Nanobody replacements at a loop site on a Herpetosiphon ester cyclase

A leucine in a surface loop marks this site on the target, an ester cyclase from Herpetosiphon. Around it lie prolines, glycines, short strands and an arginine on a neighbouring helix. All structures and binding outcomes described here are computed, not measured.

Target sequence: MSEQITLNRQIVHQFIEQCWNQKNLNRSEQLLSPDYVDHAYQPANQAGLIAILEQLSRSFPDHQQQILQTVAEADRVVVQLRFRATHLGEFRGIAPTGQTVDVAVYRMYRLAQGRIAEHWALFDTAGLFQQLQVSLDGQKACQR

Starting nanobody: EVQLVESGGGLVQAGGSLRLSCVASGITIGNRLMAWYRQPPGNERDWVATILLDLTAYADSVKGRFTVSRDNAKNTLYLQMNSLEPEDTATYYCWDGPSKIWGQGTLVTVSS

Predicted starting complex, target first:
Amino acid sequence: MSEQITLNRQIVHQFIEQCWNQKNLNRSEQLLSPDYVDHAYQPANQAGLIAILEQLSRSFPDHQQQILQTVAEADRVVVQLRFRATHLGEFRGIAPTGQTVDVAVYRMYRLAQGRIAEHWALFDTAGLFQQLQVSLDGQKACQR
Amino acid sequence: EVQLVESGGGLVQAGGSLRLSCVASGITIGNRLMAWYRQPPGNERDWVATILLDLTAYADSVKGRFTVSRDNAKNTLYLQMNSLEPEDTATYYCWDGPSKIWGQGTLVTVSS
Repeated sequence: MSEQITLNRQIVHQFIEQCWNQKNLNRSEQLLSPDYVDHAYQPANQAGLIAILEQLSRSFPDHQQQILQTVAEADRVVVQLRFRATHLGEFRGIAPTGQTVDVAVYRMYRLAQGRIAEHWALFDTAGLFQQLQVSLDGQKACQR
Repeated sequence: EVQLVESGGGLVQAGGSLRLSCVASGITIGNRLMAWYRQPPGNERDWVATILLDLTAYADSVKGRFTVSRDNAKNTLYLQMNSLEPEDTATYYCWDGPSKIWGQGTLVTVSS
């Protein structure tokens, strides 16, 4: 494994812990490229990342993402994550349920010059809503 | 039958503090999922704060200024509101998650 691929894996692991788990916005900014593009959130830049972190911290204040596996090649790093949290704040119009959730997340990062330049994600949204039991009665939760 | 009765509302100057109380009957609040909501004049009811066991969550607009807590001996849920702003003017409601019962509300008016 190249020294660069090893470093890229370490940068992504550090970013997951500092940004997503510790919610350290200053450290998050330091690990991102100035021209960072986020394909998972809106707007498609650092502001979108901050917005989703704030939303998750509001609705799921204890949220944590556990790294299960990491695959890296060239300038790409993919992490398989386990997202765990308690639904305590309003989320997309859904009143707090108190349910614990445990869903899958996959994130892909592109690294450039020792920094994260791009991000993609696949979040098990269907599993999340199933665990919140949102579709048990005629609520508007299925709108999207 | 579950009943929730809020009190402690009133008129307060901006920067001031109030503590709201919600006394429950027909249930023991214990470690239950409970929340505070507020309805500003002419607007929809907005979520404010939640408590479950030792876990709490707050709307962004009140985080750092409001604290939800409970006193199980008095079967009472509290909302401590500090550094109040005119935008906090609303009728505040207590909510019990399991029964989905609301209180009747207590009016808070924050003058500038």

Numbering is sequential along each chain and follows no antibody scheme. At the start, binder residues T50, L52, L55 and A57, all in CDR2, gather around that leucine, target L88. Binder L33 in CDR1 lies against target T97 and G98. From the framework, binder W47 covers target R58, G89, E90 and P96, and binder D60 forms a salt bridge with target R58. Every replacement is in the binder, and each mutant is compared with the template, meaning the best design so far.

For this binder, G97N in CDR3 is predicted to hinder binding severely. The glycine has no lasting contact with the target, and with asparagine there the nanobody cannot be placed reliably. Glycine may allow a loop shape that this template needs, but the contacts do not explain the loss.

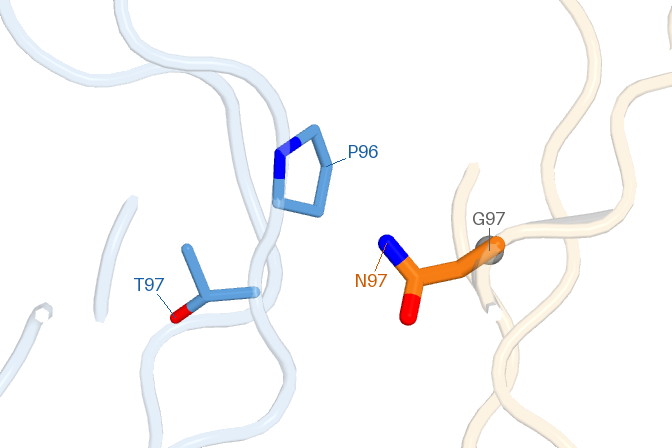
G97N laid onto the template's pose near target P96 and T97, with the old side chain in gray, the new one in orange and target residues in blue. The close-ups each come from a single predicted structure, whose polar contacts are dashed; the text goes by what most predictions agree on, which may be fewer bonds.

The modelled interface for T50W is likely far worse than the template's. The threonine hydrogen-bonds to the backbone of target L88 and rests against both that leucine and target P96, whereas the mutant has no dependable binding position. Tryptophan removes the hydroxyl and probably needs more room than the loop allows.

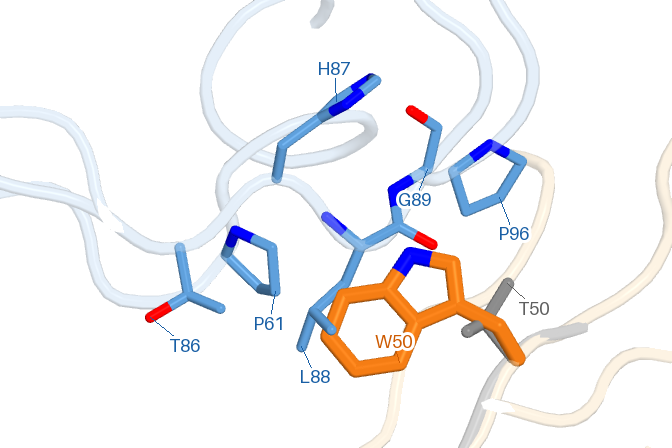
T50W superimposed on the template's pose, with target P61, H87, L88, G89 and P96.

The predicted binding call for L52K is a gain. Leucine at this CDR2 position lies against target L88 and G98, while lysine instead makes a hydrogen bond to the backbone of G98. A long, flexible side chain ending in a donor plausibly suits an exposed backbone carbonyl, which leucine cannot satisfy. This mutant becomes the template.

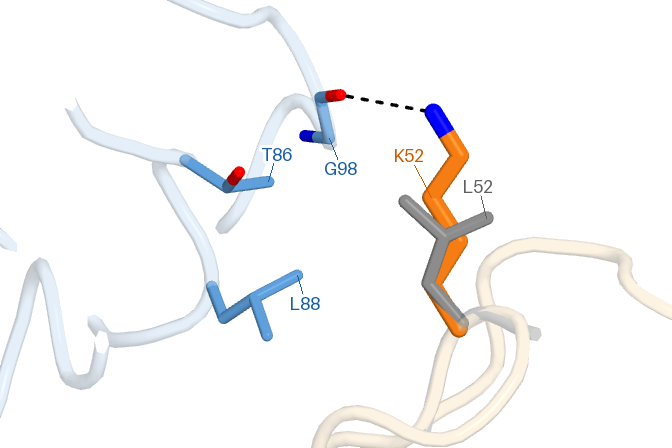
L52K beside target T86, L88 and G98.

T56W leaves the nanobody a weaker binder in the prediction. The CDR2 threonine only grazes target P61 and L88, and tryptophan does no more. The large ring gains no real packing, though the contacts do not show why it costs anything.

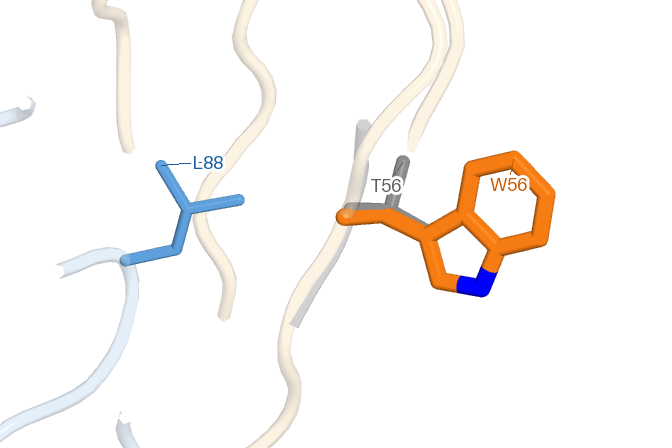
T56W with target L88.

On the template that now carries K52, T50W is again expected to hinder binding severely. The threonine's backbone hydrogen bond to target L88 and its packing with target L88 and P96 give way to a complex that cannot be modelled with confidence. The nearby lysine apparently makes the bulky ring no easier to accommodate.

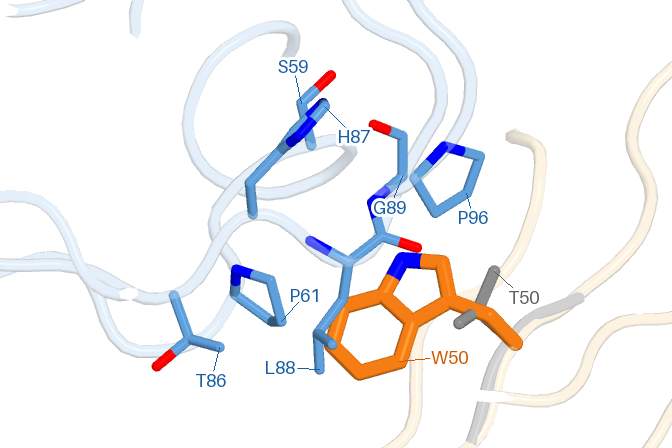
T50W laid onto the template's pose among target S59, P61, H87, L88, G89 and P96.

The computed interface for L33M in CDR1 is likely better than the template's. Methionine keeps the leucine's contacts with target T97 and G98 and adds target P96. Nearby, binder K52 picks up packing against target L88, while binder T50 loses touch with target P96. The unbranched, flexible side chain probably follows this stretch of the target more closely than leucine can. M33 is carried forward with K52.

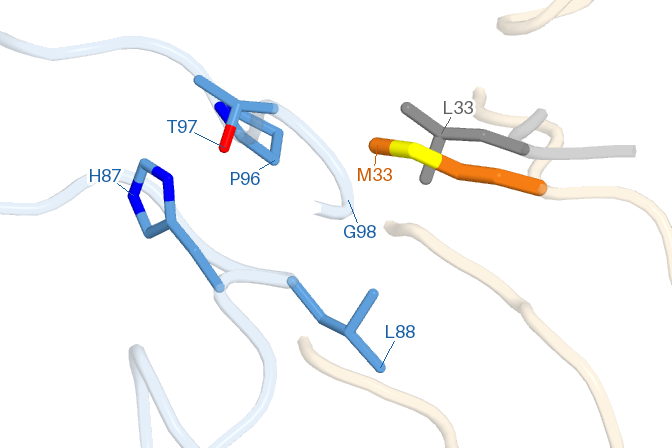
L33M with target H87, L88, P96, T97 and G98.

For T50L, the predicted call is a large loss. Threonine still touches target L88 and bonds to its backbone in this template, but the leucine mutant finds no convincing placement. Leucine is much smaller than tryptophan, so the trouble seems to extend beyond very large rings. The missing hydroxyl, the added bulk or both could be responsible.

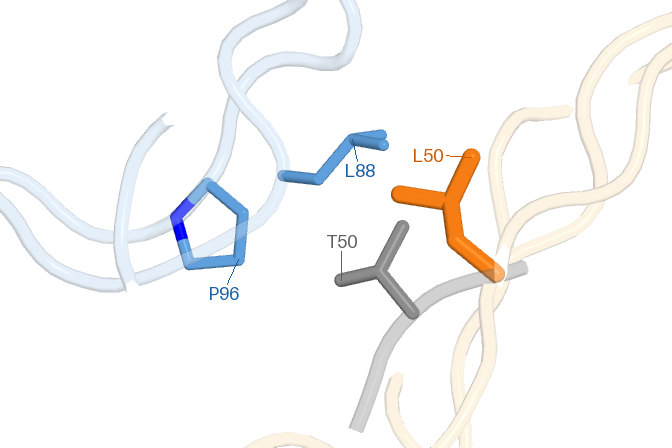
T50L next to target L88 and P96.

G97N, made this time with M33 and K52 in place, leaves the nanobody about as good a binder by prediction. Asparagine brushes target T97, where glycine has no regular contact, and the template stays unchanged. The same replacement is very costly in the starting design, so its effect appears to depend on the rest of the interface.

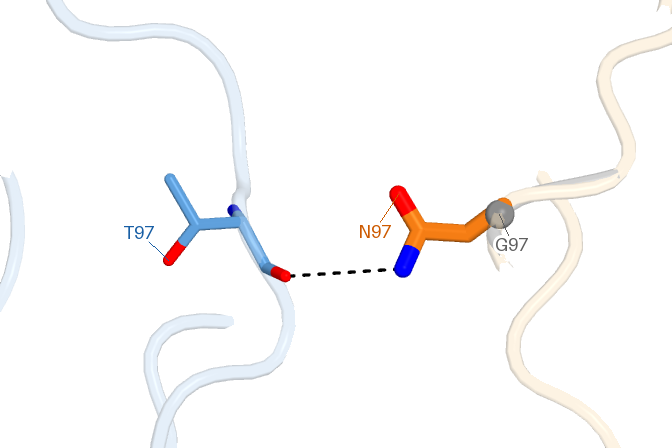
Binder replacement G97N near target T97.

For this binder, K100Y in CDR3 is predicted to hinder binding greatly. Neither lysine nor tyrosine holds a contact with the target, so direct interactions do not account for the result. The lost charge or an altered CDR3 shape might.

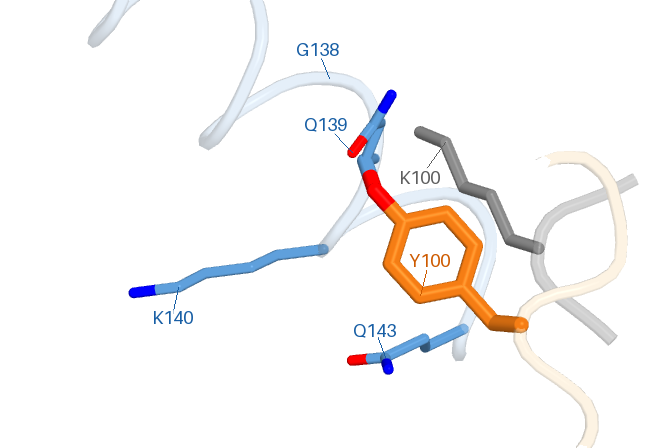
K100Y with target G138, Q139, K140 and Q143.

The modelled interface for K52L+G97L is likely much worse than the template's. Back at position 52, leucine still meets target L88 but gives up the lysine's hydrogen bond to target G98. The new CDR3 leucine only skims target T97 and Q139, where glycine has no stable contact. Losing the bond fits the earlier gain from L52K, but a hydrophobic side chain beside two polar residues may also contribute, and the two effects cannot be separated.

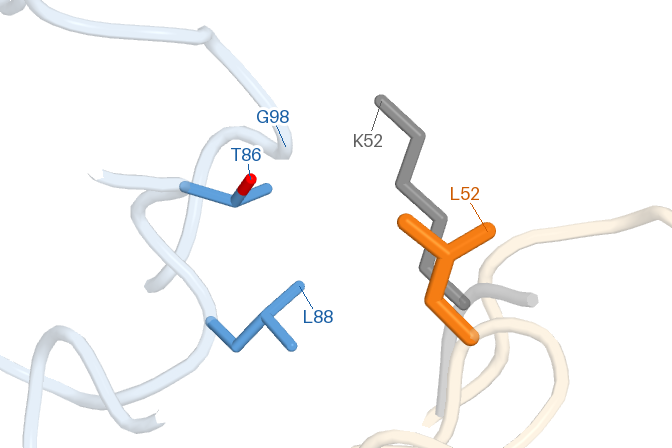
K52L beside target T86, L88 and G98.

The computed binding call for T56F is essentially no change. Threonine makes glancing contact with target P61, and phenylalanine makes equally faint contact with target P61 and L88. As with tryptophan, an aromatic ring here seems to find little to rest on. The template keeps T56.

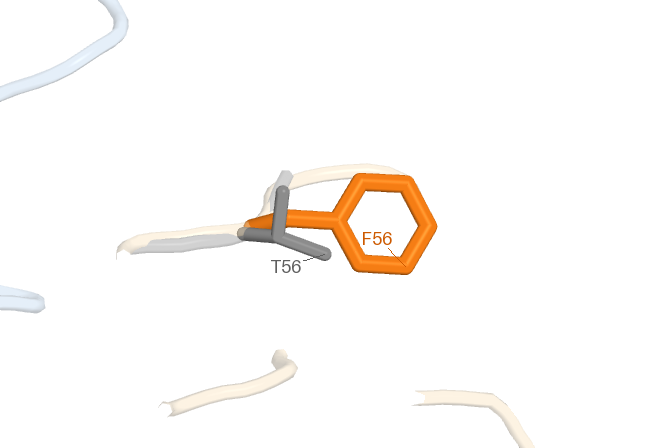
T56F, with no target residue close enough to be drawn.

L53K+G97N leaves the nanobody a stronger binder in the prediction. Position 53 in CDR2 has no persistent target contact as either leucine or lysine, while binder N97 lightly touches target P96, T97 and Q139, which glycine does not. G97N alone is about neutral on this same template, which suggests that L53K matters, either by itself or together with the asparagine. The contacts do not reveal how. Both replacements join the template, in which binder M33 also reaches target L88, and binder K52 lies against that leucine without its earlier hydrogen bond.

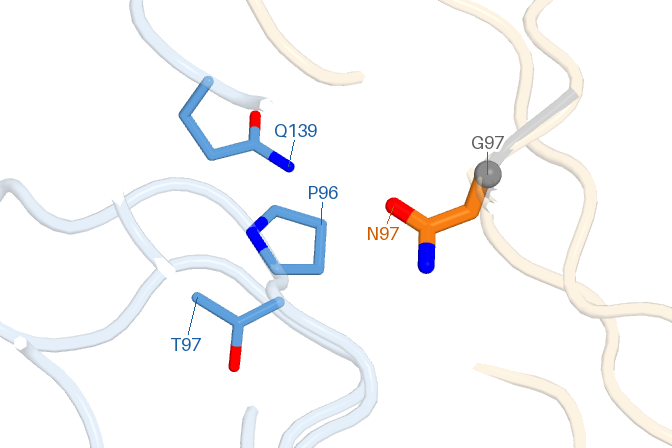
Binder replacement G97N with target P96, T97 and Q139.

For this binder, M33L+K52F is expected to hinder binding. Methionine spans target L88, P96, T97 and G98, whereas leucine keeps only P96 and T97. Phenylalanine at 52 adds target T86 and G98 to the lysine's contact with L88. Elsewhere, binder T50 gains target P96, binder W95 gains target A95, and binder L55 trades target D62 for T86. The added packing apparently falls short of replacing what the methionine provides.

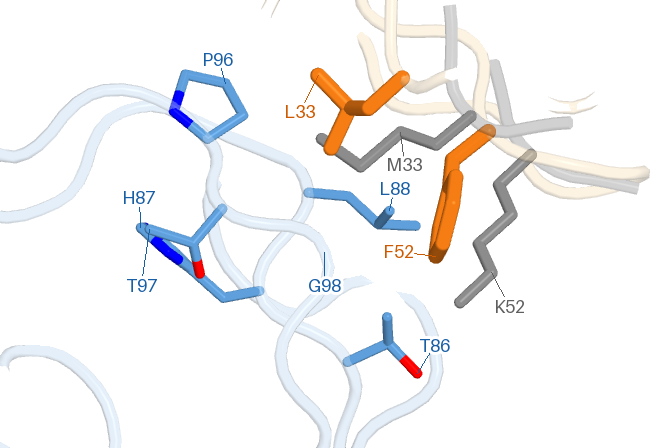
M33L+K52F among target T86, H87, L88, P96, T97 and G98.

With M33L alone, the predicted interface is likely far worse than the template's. Leucine holds on to target L88 and G98 but loses target P96 and T97. This isolates position 33 and supports the idea that methionine bridges both sides of the loop better than leucine does. Because the preceding double mutant loses less, phenylalanine at 52 may partly compensate when 33 is leucine.

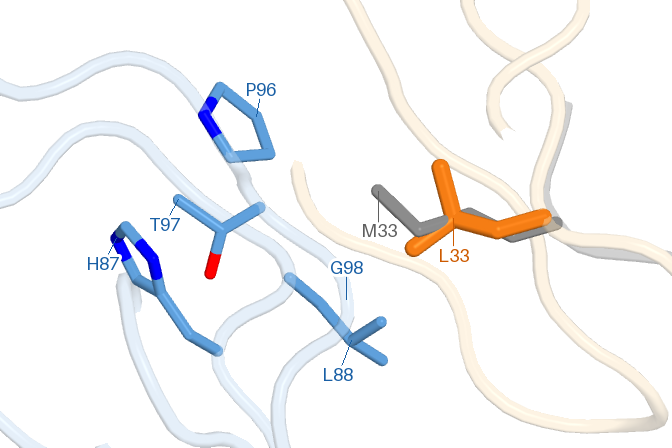
M33L with target H87, L88, P96, T97 and G98.

The computed call for A57H in CDR2 is a large loss. The alanine's methyl group sits against target L88, and with histidine no trustworthy arrangement of the complex emerges. A larger, polar ring probably crowds a spot where the two proteins approach closely.

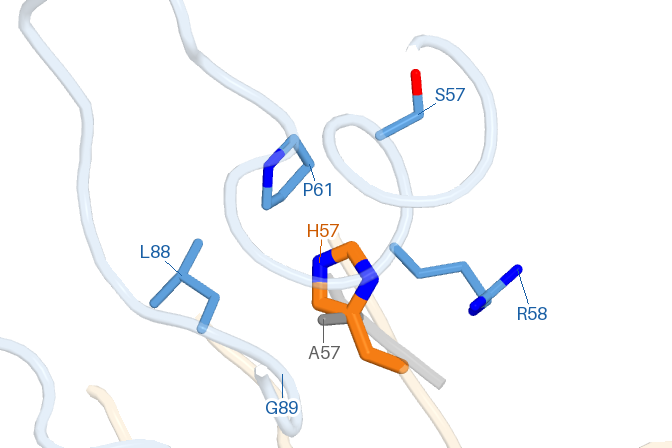
A57H near target S57, R58, P61, L88 and G89.

K52Y+K100D is predicted to leave the nanobody a much weaker binder. In the template, binder K52 leans on target L88 and binder K100 just reaches target G138, but the mutant's placement is too uncertain to assign contacts. The pair removes two positive charges, adds a negative one and puts a ring beside the central leucine, so neither replacement can be blamed alone.

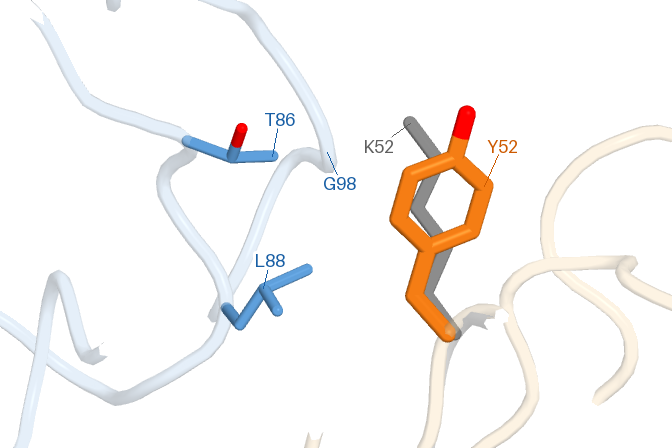
K52Y laid onto the template's pose beside target T86, L88 and G98.

The best design overall is L33M+L52K+L53K+G97N. It is predicted to bind far better than the starting nanobody, and its interface is modelled with confidence.

Final sequence: EVQLVESGGGLVQAGGSLRLSCVASGITIGNRMMAWYRQPPGNERDWVATIKKDLTAYADSVKGRFTVSRDNAKNTLYLQMNSLEPEDTATYYCWDNPSKIWGQGTLVTVSS

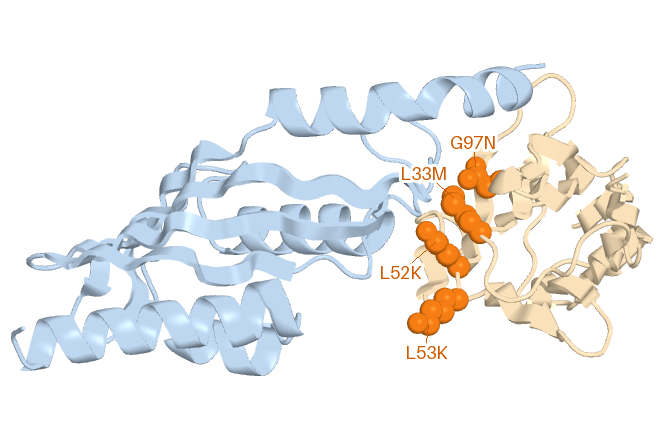
The whole final complex, with the target in pale blue, the binder in pale orange and the side chains that differ from the start as orange spheres.

The predictions favor a binder that surrounds target L88 with side chains of modest bulk, here M33, T50, K52, L55 and A57. Position 50 does best as threonine, which is small and bonds to the target backbone, and position 57 as alanine. At 33, flexible methionine is preferred to leucine and reaches from target L88 across to P96, T97 and G98. At 52, lysine is preferred to leucine, although its hydrogen bond does not appear in every model. The framework completes the interface with residues that no mutant tests: binder W47 on target G89, E90 and P96, binder D60 paired with target R58, and binder W102 against target C142. Outside the main contacts, binder K53 and N97 are favored as a pair.

The predictions argue against tryptophan or leucine at binder position 50, histidine at 57, and a return to leucine at 33 or 52. Aromatic rings at 56 bring no benefit, and both mutants that replace binder K100 fare badly, so a residue with little target contact is not necessarily free to change.